Designing a minibinder against Kribbella immunity protein 7

The target is immunity protein 7 of a polymorphic toxin system from Kribbella.

Target sequence: MARTRLVAVFEYHGWATLRDSQDDWTTGEAADNLSKTAYDAVASAIADVRNDLQLADLRVVNGSAQLWLAGLRNHRQDDVIEVFQRIAQAAPWSYGMLHVYDDEVQGENQNRWVVWVMKRGLALPEADPYLSPHIGVVEDDLEEA

Starting binder: SEKRIRELRALISYYGLTAAEVRERVARAEDAGDTDSAAIYKGRLAEVNDIISELERELEALL

Backbone model:
Amino acid sequence: MARTRLVAVFEYHGWATLRDSQDDWTTGEAADNLSKTAYDAVASAIADVRNDLQLADLRVVNGSAQLWLAGLRNHRQDDVIEVFQRIAQAAPWSYGMLHVYDDEVQGENQNRWVVWVMKRGLALPEADPYLSPHIGVVEDDLEEA
Amino acid sequence: SEKRIRELRALISYYGLTAAEVRERVARAEDAGDTDSAAIYKGRLAEVNDIISELERELEALL
């Protein structure tokens, strides 16, 4: 018996440290190893998923370009995963994670969180070892007979 | 220029590591009979191979 919400859900939480060059090869400007061109490309990409109900925030903190993504939707309409991949390509030395729950997925990942790991210019999916298939550490089983 | 050549070599090497990782994931998914994961990883592999090819063409033009 799956312990999921009764309505379709697409939920995501993510972060990345953005870099488009190696540390040892760049005497960086403001965003460490993130050029203005890469920064602007990332800002453009997140505009596609930002709205009143979803977080897509890019800023420079402590000399480092940081990305935060979060959202909760009742269906999969915005392709935040594609945006995360565009960001990985724009800034190939970036690293981060995007945790995604998609109630419309079928097969092995049905009713499971997937983590998209940003590394080496690409985002790759992995089973989320912390949140799948059930978060018994934080969720009570109130619907269990 | 010398700077761009160095950057291209670093990127090609870096994406080469990605391609190797994705090929391994394709192999594991196929061995497990997980056709959905295999299809996803094959798409990612095609993407990274295209990126490497573009970088290699640019590098060749500068040498």

All structures and binding outcomes here are computed predictions, and none comes from an assay.

Trial 1. Serine in place of Glu21 gives a weaker predicted binder than the starting design, which remains the incumbent. Glu21, in the binder's first helix, only grazes target Leu124, yet the variant cannot be placed reliably on the target. So faint a contact does not explain the loss.

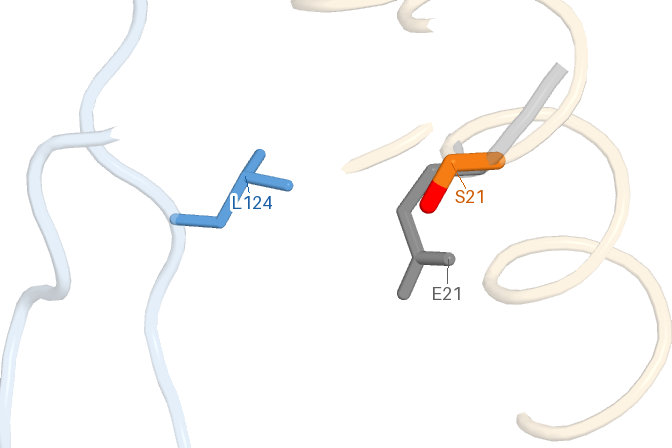
Serine (orange) in place of Glu21 (gray), overlaid on the incumbent's pose, with target Leu124 in blue. Throughout, dashed lines are the polar contacts of just the one model drawn; the discussion ignores those that don't recur across predictions.

Trial 2. With alanine in place of Tyr14 and valine in place of Tyr41, predicted affinity goes down. Tyr14, in the first helix, rests against target Pro92, Trp93 and Arg120, while Tyr41, in the second, lies on target Pro125 and hydrogen-bonds to its backbone. No dependable pose emerges, and losing either ring could be responsible.

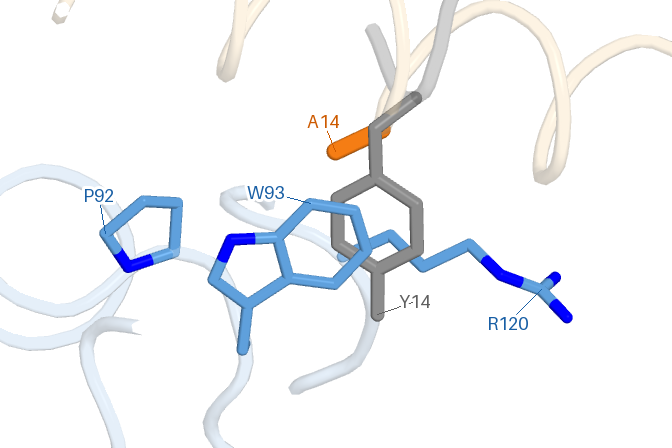
Alanine in place of Tyr14, with target Pro92, Trp93 and Arg120.

Trial 3. The variant with methionine in place of both Tyr14 and Ile40 is predicted to perform far better and becomes the incumbent. Met14 still meets target Pro92, Trp93 and Arg120, and Met40, in the second helix, still meets target Pro125, though binder Arg44 leaves target Leu124. Flexible, nonpolar methionine may fit these surfaces more closely, but the two mutations' contributions cannot be separated.

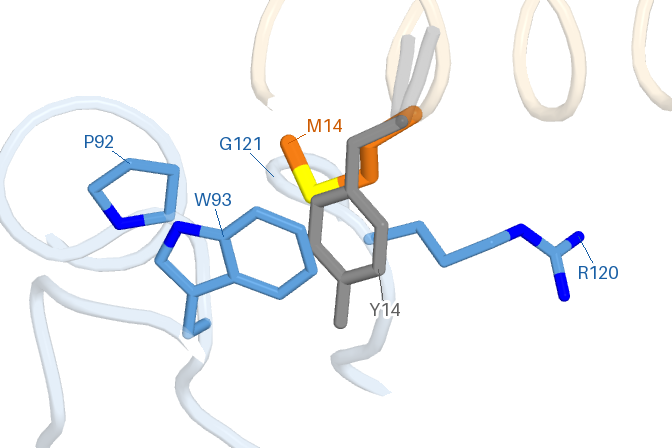
Methionine in place of Tyr14, with target Pro92, Trp93, Arg120 and Gly121.

Trial 4. With glutamine in place of Met14 and valine in place of Tyr41, binding is expected to be greatly reduced. Gln14 stays against target Trp93 and Arg120 and hydrogen-bonds to the Pro92 backbone, but Val41 loses the tyrosine's hold on target Leu124 and Pro125. New contacts elsewhere, including a salt bridge from binder Glu21 to target Lys119, apparently cannot compensate.

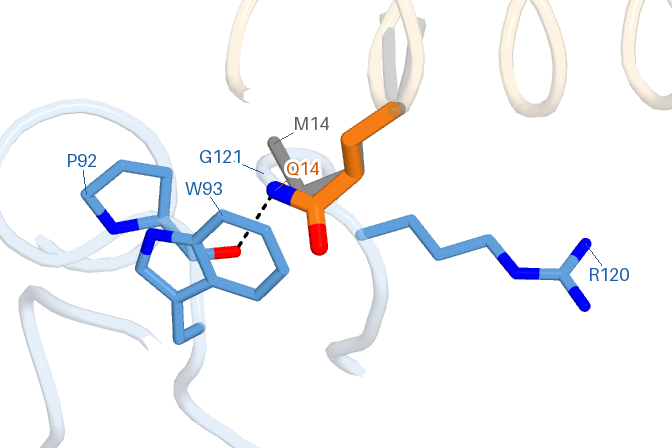
Glutamine in place of Met14, with target Pro92, Trp93, Arg120 and Gly121.

Trial 5. Tyrosine in place of both Val48 and Ile51, in the second helix, makes a much weaker predicted binder. Tyr48 keeps the contact with target Leu122 and adds a hydrogen bond to the Gly121 backbone, while Tyr51 loses target Gln89. Binder Met40 and Arg44 also lose their packing, suggesting that the bulky rings disturb how this helix sits.

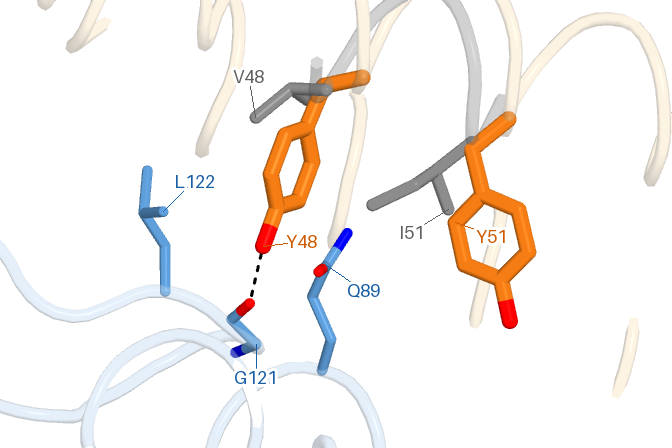
Tyrosines in place of Val48 and Ile51, with target Gln89, Gly121 and Leu122.

Trial 6. With valine in place of Leu11 and isoleucine in place of Met14, predicted affinity falls sharply. Both original residues cover target Pro92 and Trp93, and the variant has no convincing pose. Both replacements branch next to the backbone, which may spoil that fit even though they remain hydrophobic.

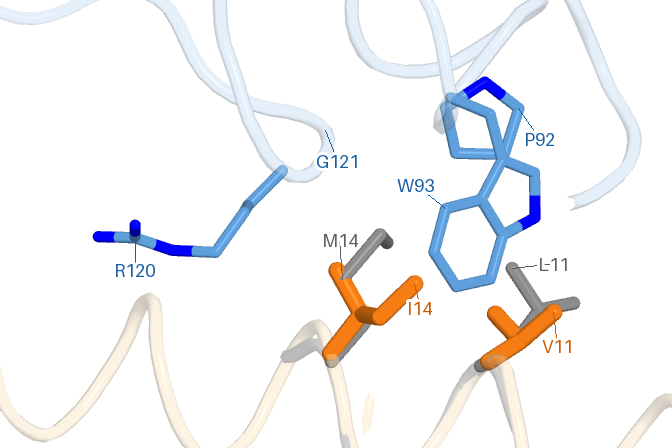
Valine in place of Leu11 and isoleucine in place of Met14, overlaid on the incumbent's pose, with target Pro92, Trp93, Arg120 and Gly121.

Trial 7. The variant with threonine in place of Tyr15 is predicted to perform far worse than the incumbent. Tyr15 reaches from the first helix to target Pro92 and Gly121, and without it the binder's placement is uncertain. Threonine is probably too short to cover this target loop.

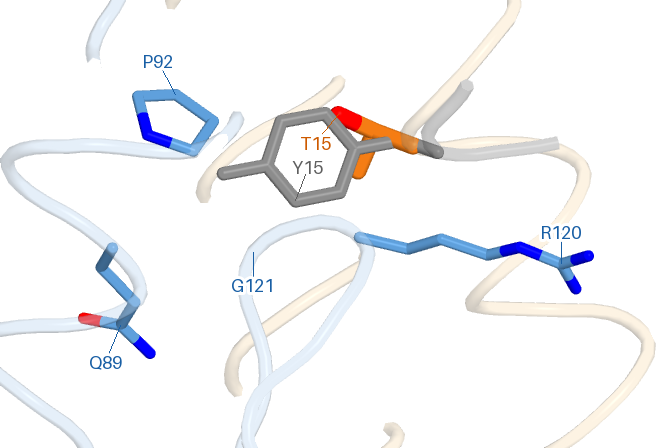
Threonine in place of Tyr15, with target Gln89, Pro92, Arg120 and Gly121.

Trial 8. With proline in place of Met14, modelled binding is greatly reduced, and no reliable pose remains. Proline lacks the backbone amide hydrogen that a helix uses for hydrogen bonding. It probably distorts the first helix as well as removing methionine's contacts with target Pro92, Trp93 and Arg120.

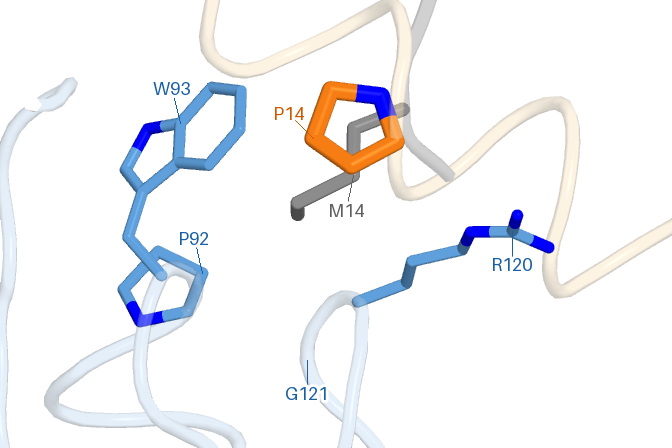
Proline in place of Met14, with target Pro92, Trp93, Arg120 and Gly121.

Trial 9. Leucine in place of Met14 yields a far weaker predicted binder. Leucine touches the same target residues, Pro92, Trp93 and Arg120, but binder Ala10 comes away from target Trp93. This single mutation suggests that hydrophobicity is not enough at position 14, and that methionine's slender, unbranched shape matters.

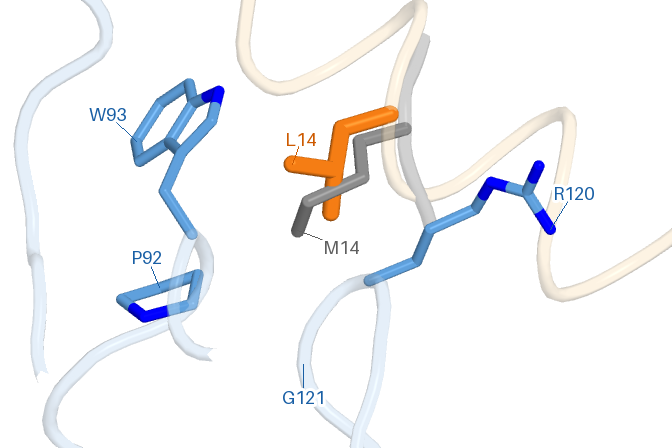
Leucine in place of Met14, with target Pro92, Trp93, Arg120 and Gly121.

Trial 10. With serine in place of Arg44, predicted affinity goes up, and the variant becomes the incumbent. Arg44, in the second helix, leans on target Leu122, which serine hardly reaches. Less contact does not itself explain the gain, but a large charged group may be costly beside this nonpolar surface.

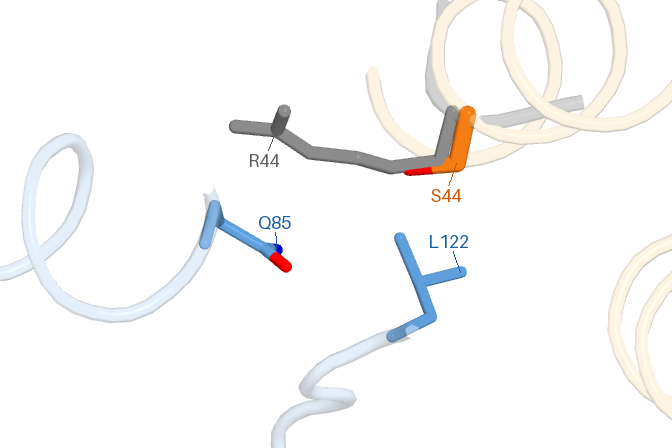
Serine in place of Arg44, with target Gln85 and Leu122.

Trial 11. The variant with phenylalanine in place of Arg25 is predicted to perform much worse. Arg25, in the first helix, lies along target Leu124, hydrogen-bonds to the Pro125 backbone and forms a salt bridge with Glu126. Phenylalanine keeps only the packing. The lost polar links seem to outweigh new salt bridges from binder Glu21 to target Lys119 and Arg120.

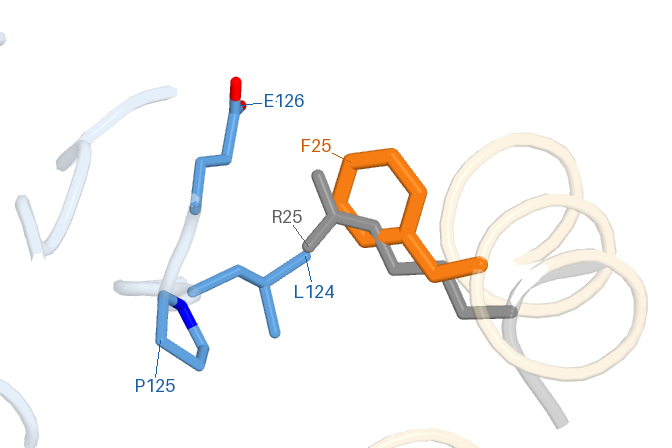
Phenylalanine in place of Arg25, with target Leu124, Pro125 and Glu126.

Trial 12. With histidine in place of Asp34 and methionine in place of Ser44, predicted binding is enhanced, and both mutations join the incumbent. Asp34, in the binder's loop, puts a negative charge near target Glu108, whereas His34 touches that glutamate and hydrogen-bonds to it. Binder Ser37 gains a hydrogen bond there too. Where Ser44 only brushes target Leu122, Met44 reaches target Trp116. Relieved repulsion and new contacts could each contribute.

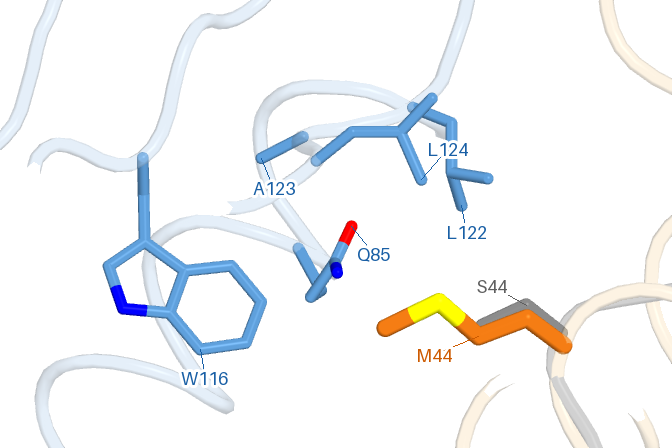
Methionine in place of Ser44, with target Gln85, Trp116, Leu122, Ala123 and Leu124.

Trial 13. Lysine in place of His34 gives a far weaker predicted binder, with no trustworthy pose. A positive charge might seem ideal opposite target Glu108, but histidine's packing and hydrogen bond may depend on a ring geometry that lysine cannot supply.

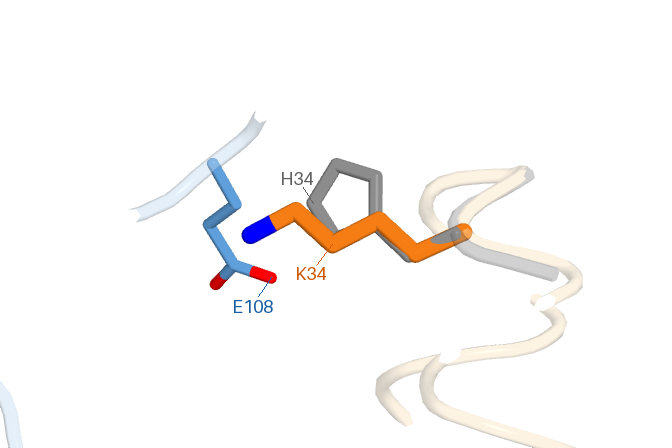
Lysine in place of His34, overlaid on the incumbent's pose, with target Glu108.

Trial 14. With aspartate in place of Glu47, predicted affinity stays about the same, and the incumbent is kept. Glu47, in the second helix, only skims target Gln89, so the shorter aspartate probably gives up little by making no lasting contact. Binder Met44 gains target Leu122 without evident benefit.

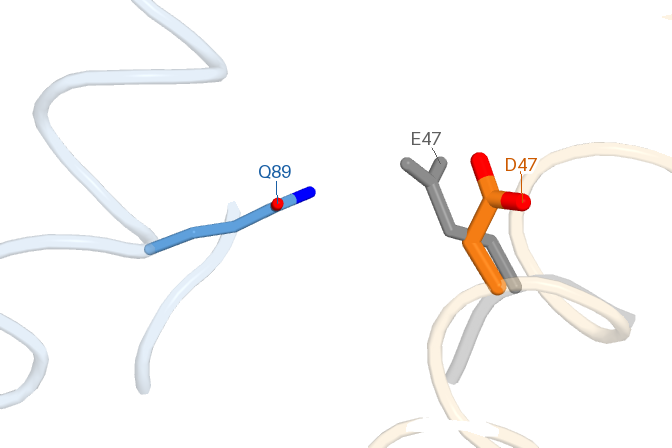
Aspartate in place of Glu47, with target Gln89.

Trial 15. The variant with leucine in place of Glu21 is predicted to perform worse than the incumbent. Glu21 scarcely meets target Leu124, whereas Leu21 sits against target His13, Trp113 and Leu131 in a different binding pose. An added hydrophobic side chain at the interface's edge may encourage a competing arrangement.

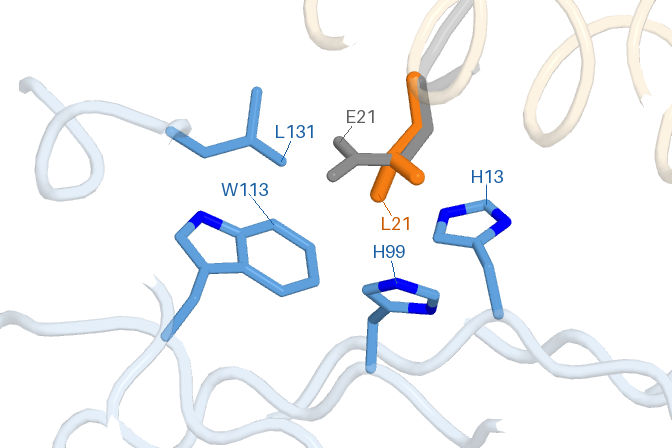
Leucine in place of Glu21, with the incumbent overlaid on the variant's pose beside target His13, His99, Trp113 and Leu131.

Trial 16. With isoleucine in place of Arg25, binding is expected to be reduced. Isoleucine only grazes target Leu124 and loses the links to Pro125 and Glu126, while binder Ser37 loses its hydrogen bond to target Glu108. As with phenylalanine, a nonpolar side chain seems unable to do arginine's job.

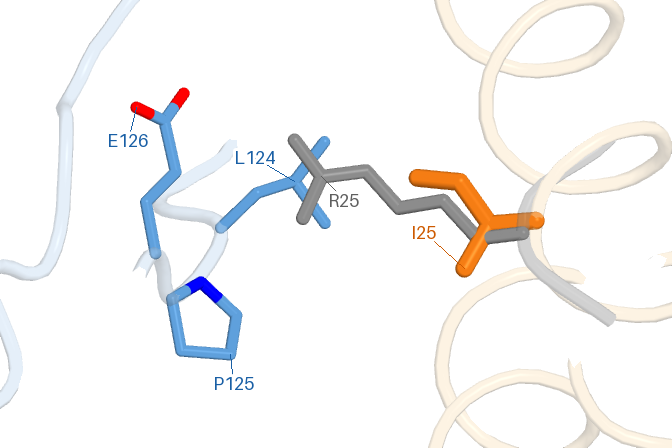
Isoleucine in place of Arg25, with target Leu124, Pro125 and Glu126.

Trial 17. Lysine in place of Ser37 and isoleucine in place of Val48, both in the second helix, make a weaker predicted binder. Lys37 gives up serine's hydrogen bond to target Glu108 and forms no salt bridge, while Ile48 and Met44 gain packing against target Leu122. The lost bond is a plausible cause, though neither mutation is tested alone.

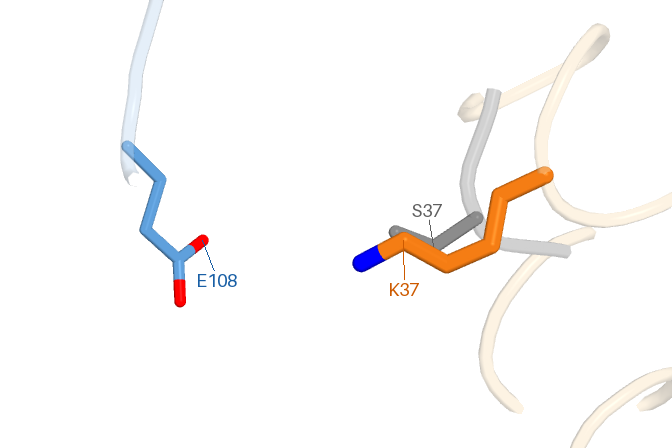
Lysine in place of Ser37, with target Glu108.

Trial 18. With glycine in place of Ala46, predicted affinity is essentially unchanged, and the incumbent stays. Neither residue makes lasting contact with the target from this position in the second helix, which probably explains the tolerance.

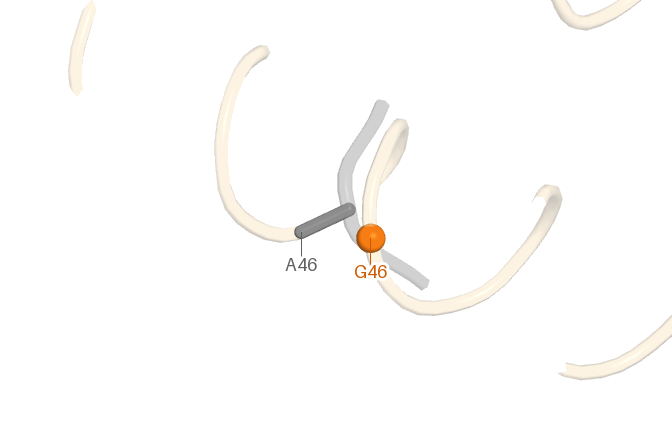
Glycine in place of Ala46, with no target residue close enough to draw.

Trial 19. The variant with leucine in place of Tyr15 and phenylalanine in place of Tyr41 is predicted to perform worse. Phe41 preserves the packing against target Pro125. Where Tyr15 rests on target Gly121, Leu15 only brushes it and Arg120, and binder Leu11 loses target Trp93. The contacts point toward position 15, but the paired mutations leave that unproven.

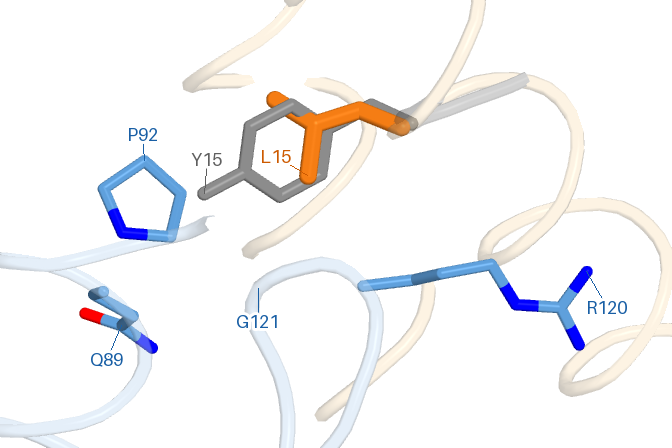
Leucine in place of Tyr15, with target Gln89, Pro92, Arg120 and Gly121.

The best design overall comes from trial 12 and is predicted to bind far better than the start, with a confidently modelled interface. It carries methionine in place of Tyr14, Ile40 and Arg44, and histidine in place of Asp34.

Final binder: SEKRIRELRALISMYGLTAAEVRERVARAEDAGHTDSAAMYKGMLAEVNDIISELERELEALL

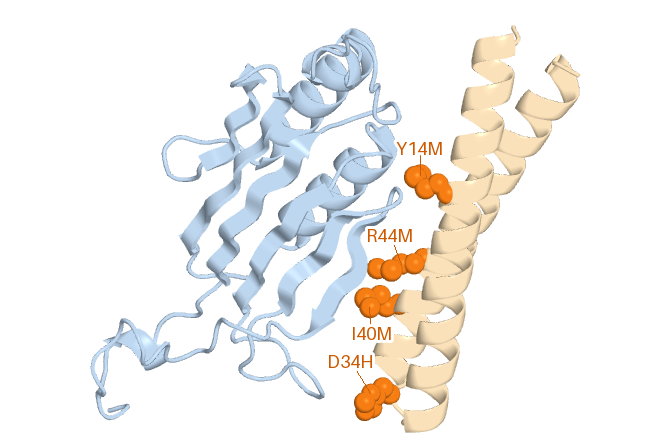
The final complex, with the target in pale blue, the binder in pale orange and the side chains that differ from the start as orange spheres.

The predictions favor a first helix that fits closely over the target loops bearing Pro92, Trp93, Arg120 and Gly121. That means flexible methionine at binder position 14, flanked by Ala10, Leu11 and aromatic Tyr15. Binder Leu17, Thr18 and Val22 extend the interface to target Leu124, though their alternatives are untested. Position 25 favors arginine, which combines packing, a backbone hydrogen bond and a salt bridge along the target strand from Leu124 to Glu126.

Opposite target Glu108, the favored binder residues are the compact hydrogen-bonding partners His34 and Ser37. In the best design's second helix, Met40 and the ring of Tyr41 cover target Pro125, uncharged Met44 meets target Trp116, and Ile51 meets target Gln89, although the evidence for these residues comes from paired mutations.

The predictions argue against leucine or proline at binder position 14, smaller side chains at 15, nonpolar residues at 25, lysine facing target Glu108, arginine at 44 and paired tyrosines at 48 and 51. They also favor keeping binder Glu21, despite how little it touches the target.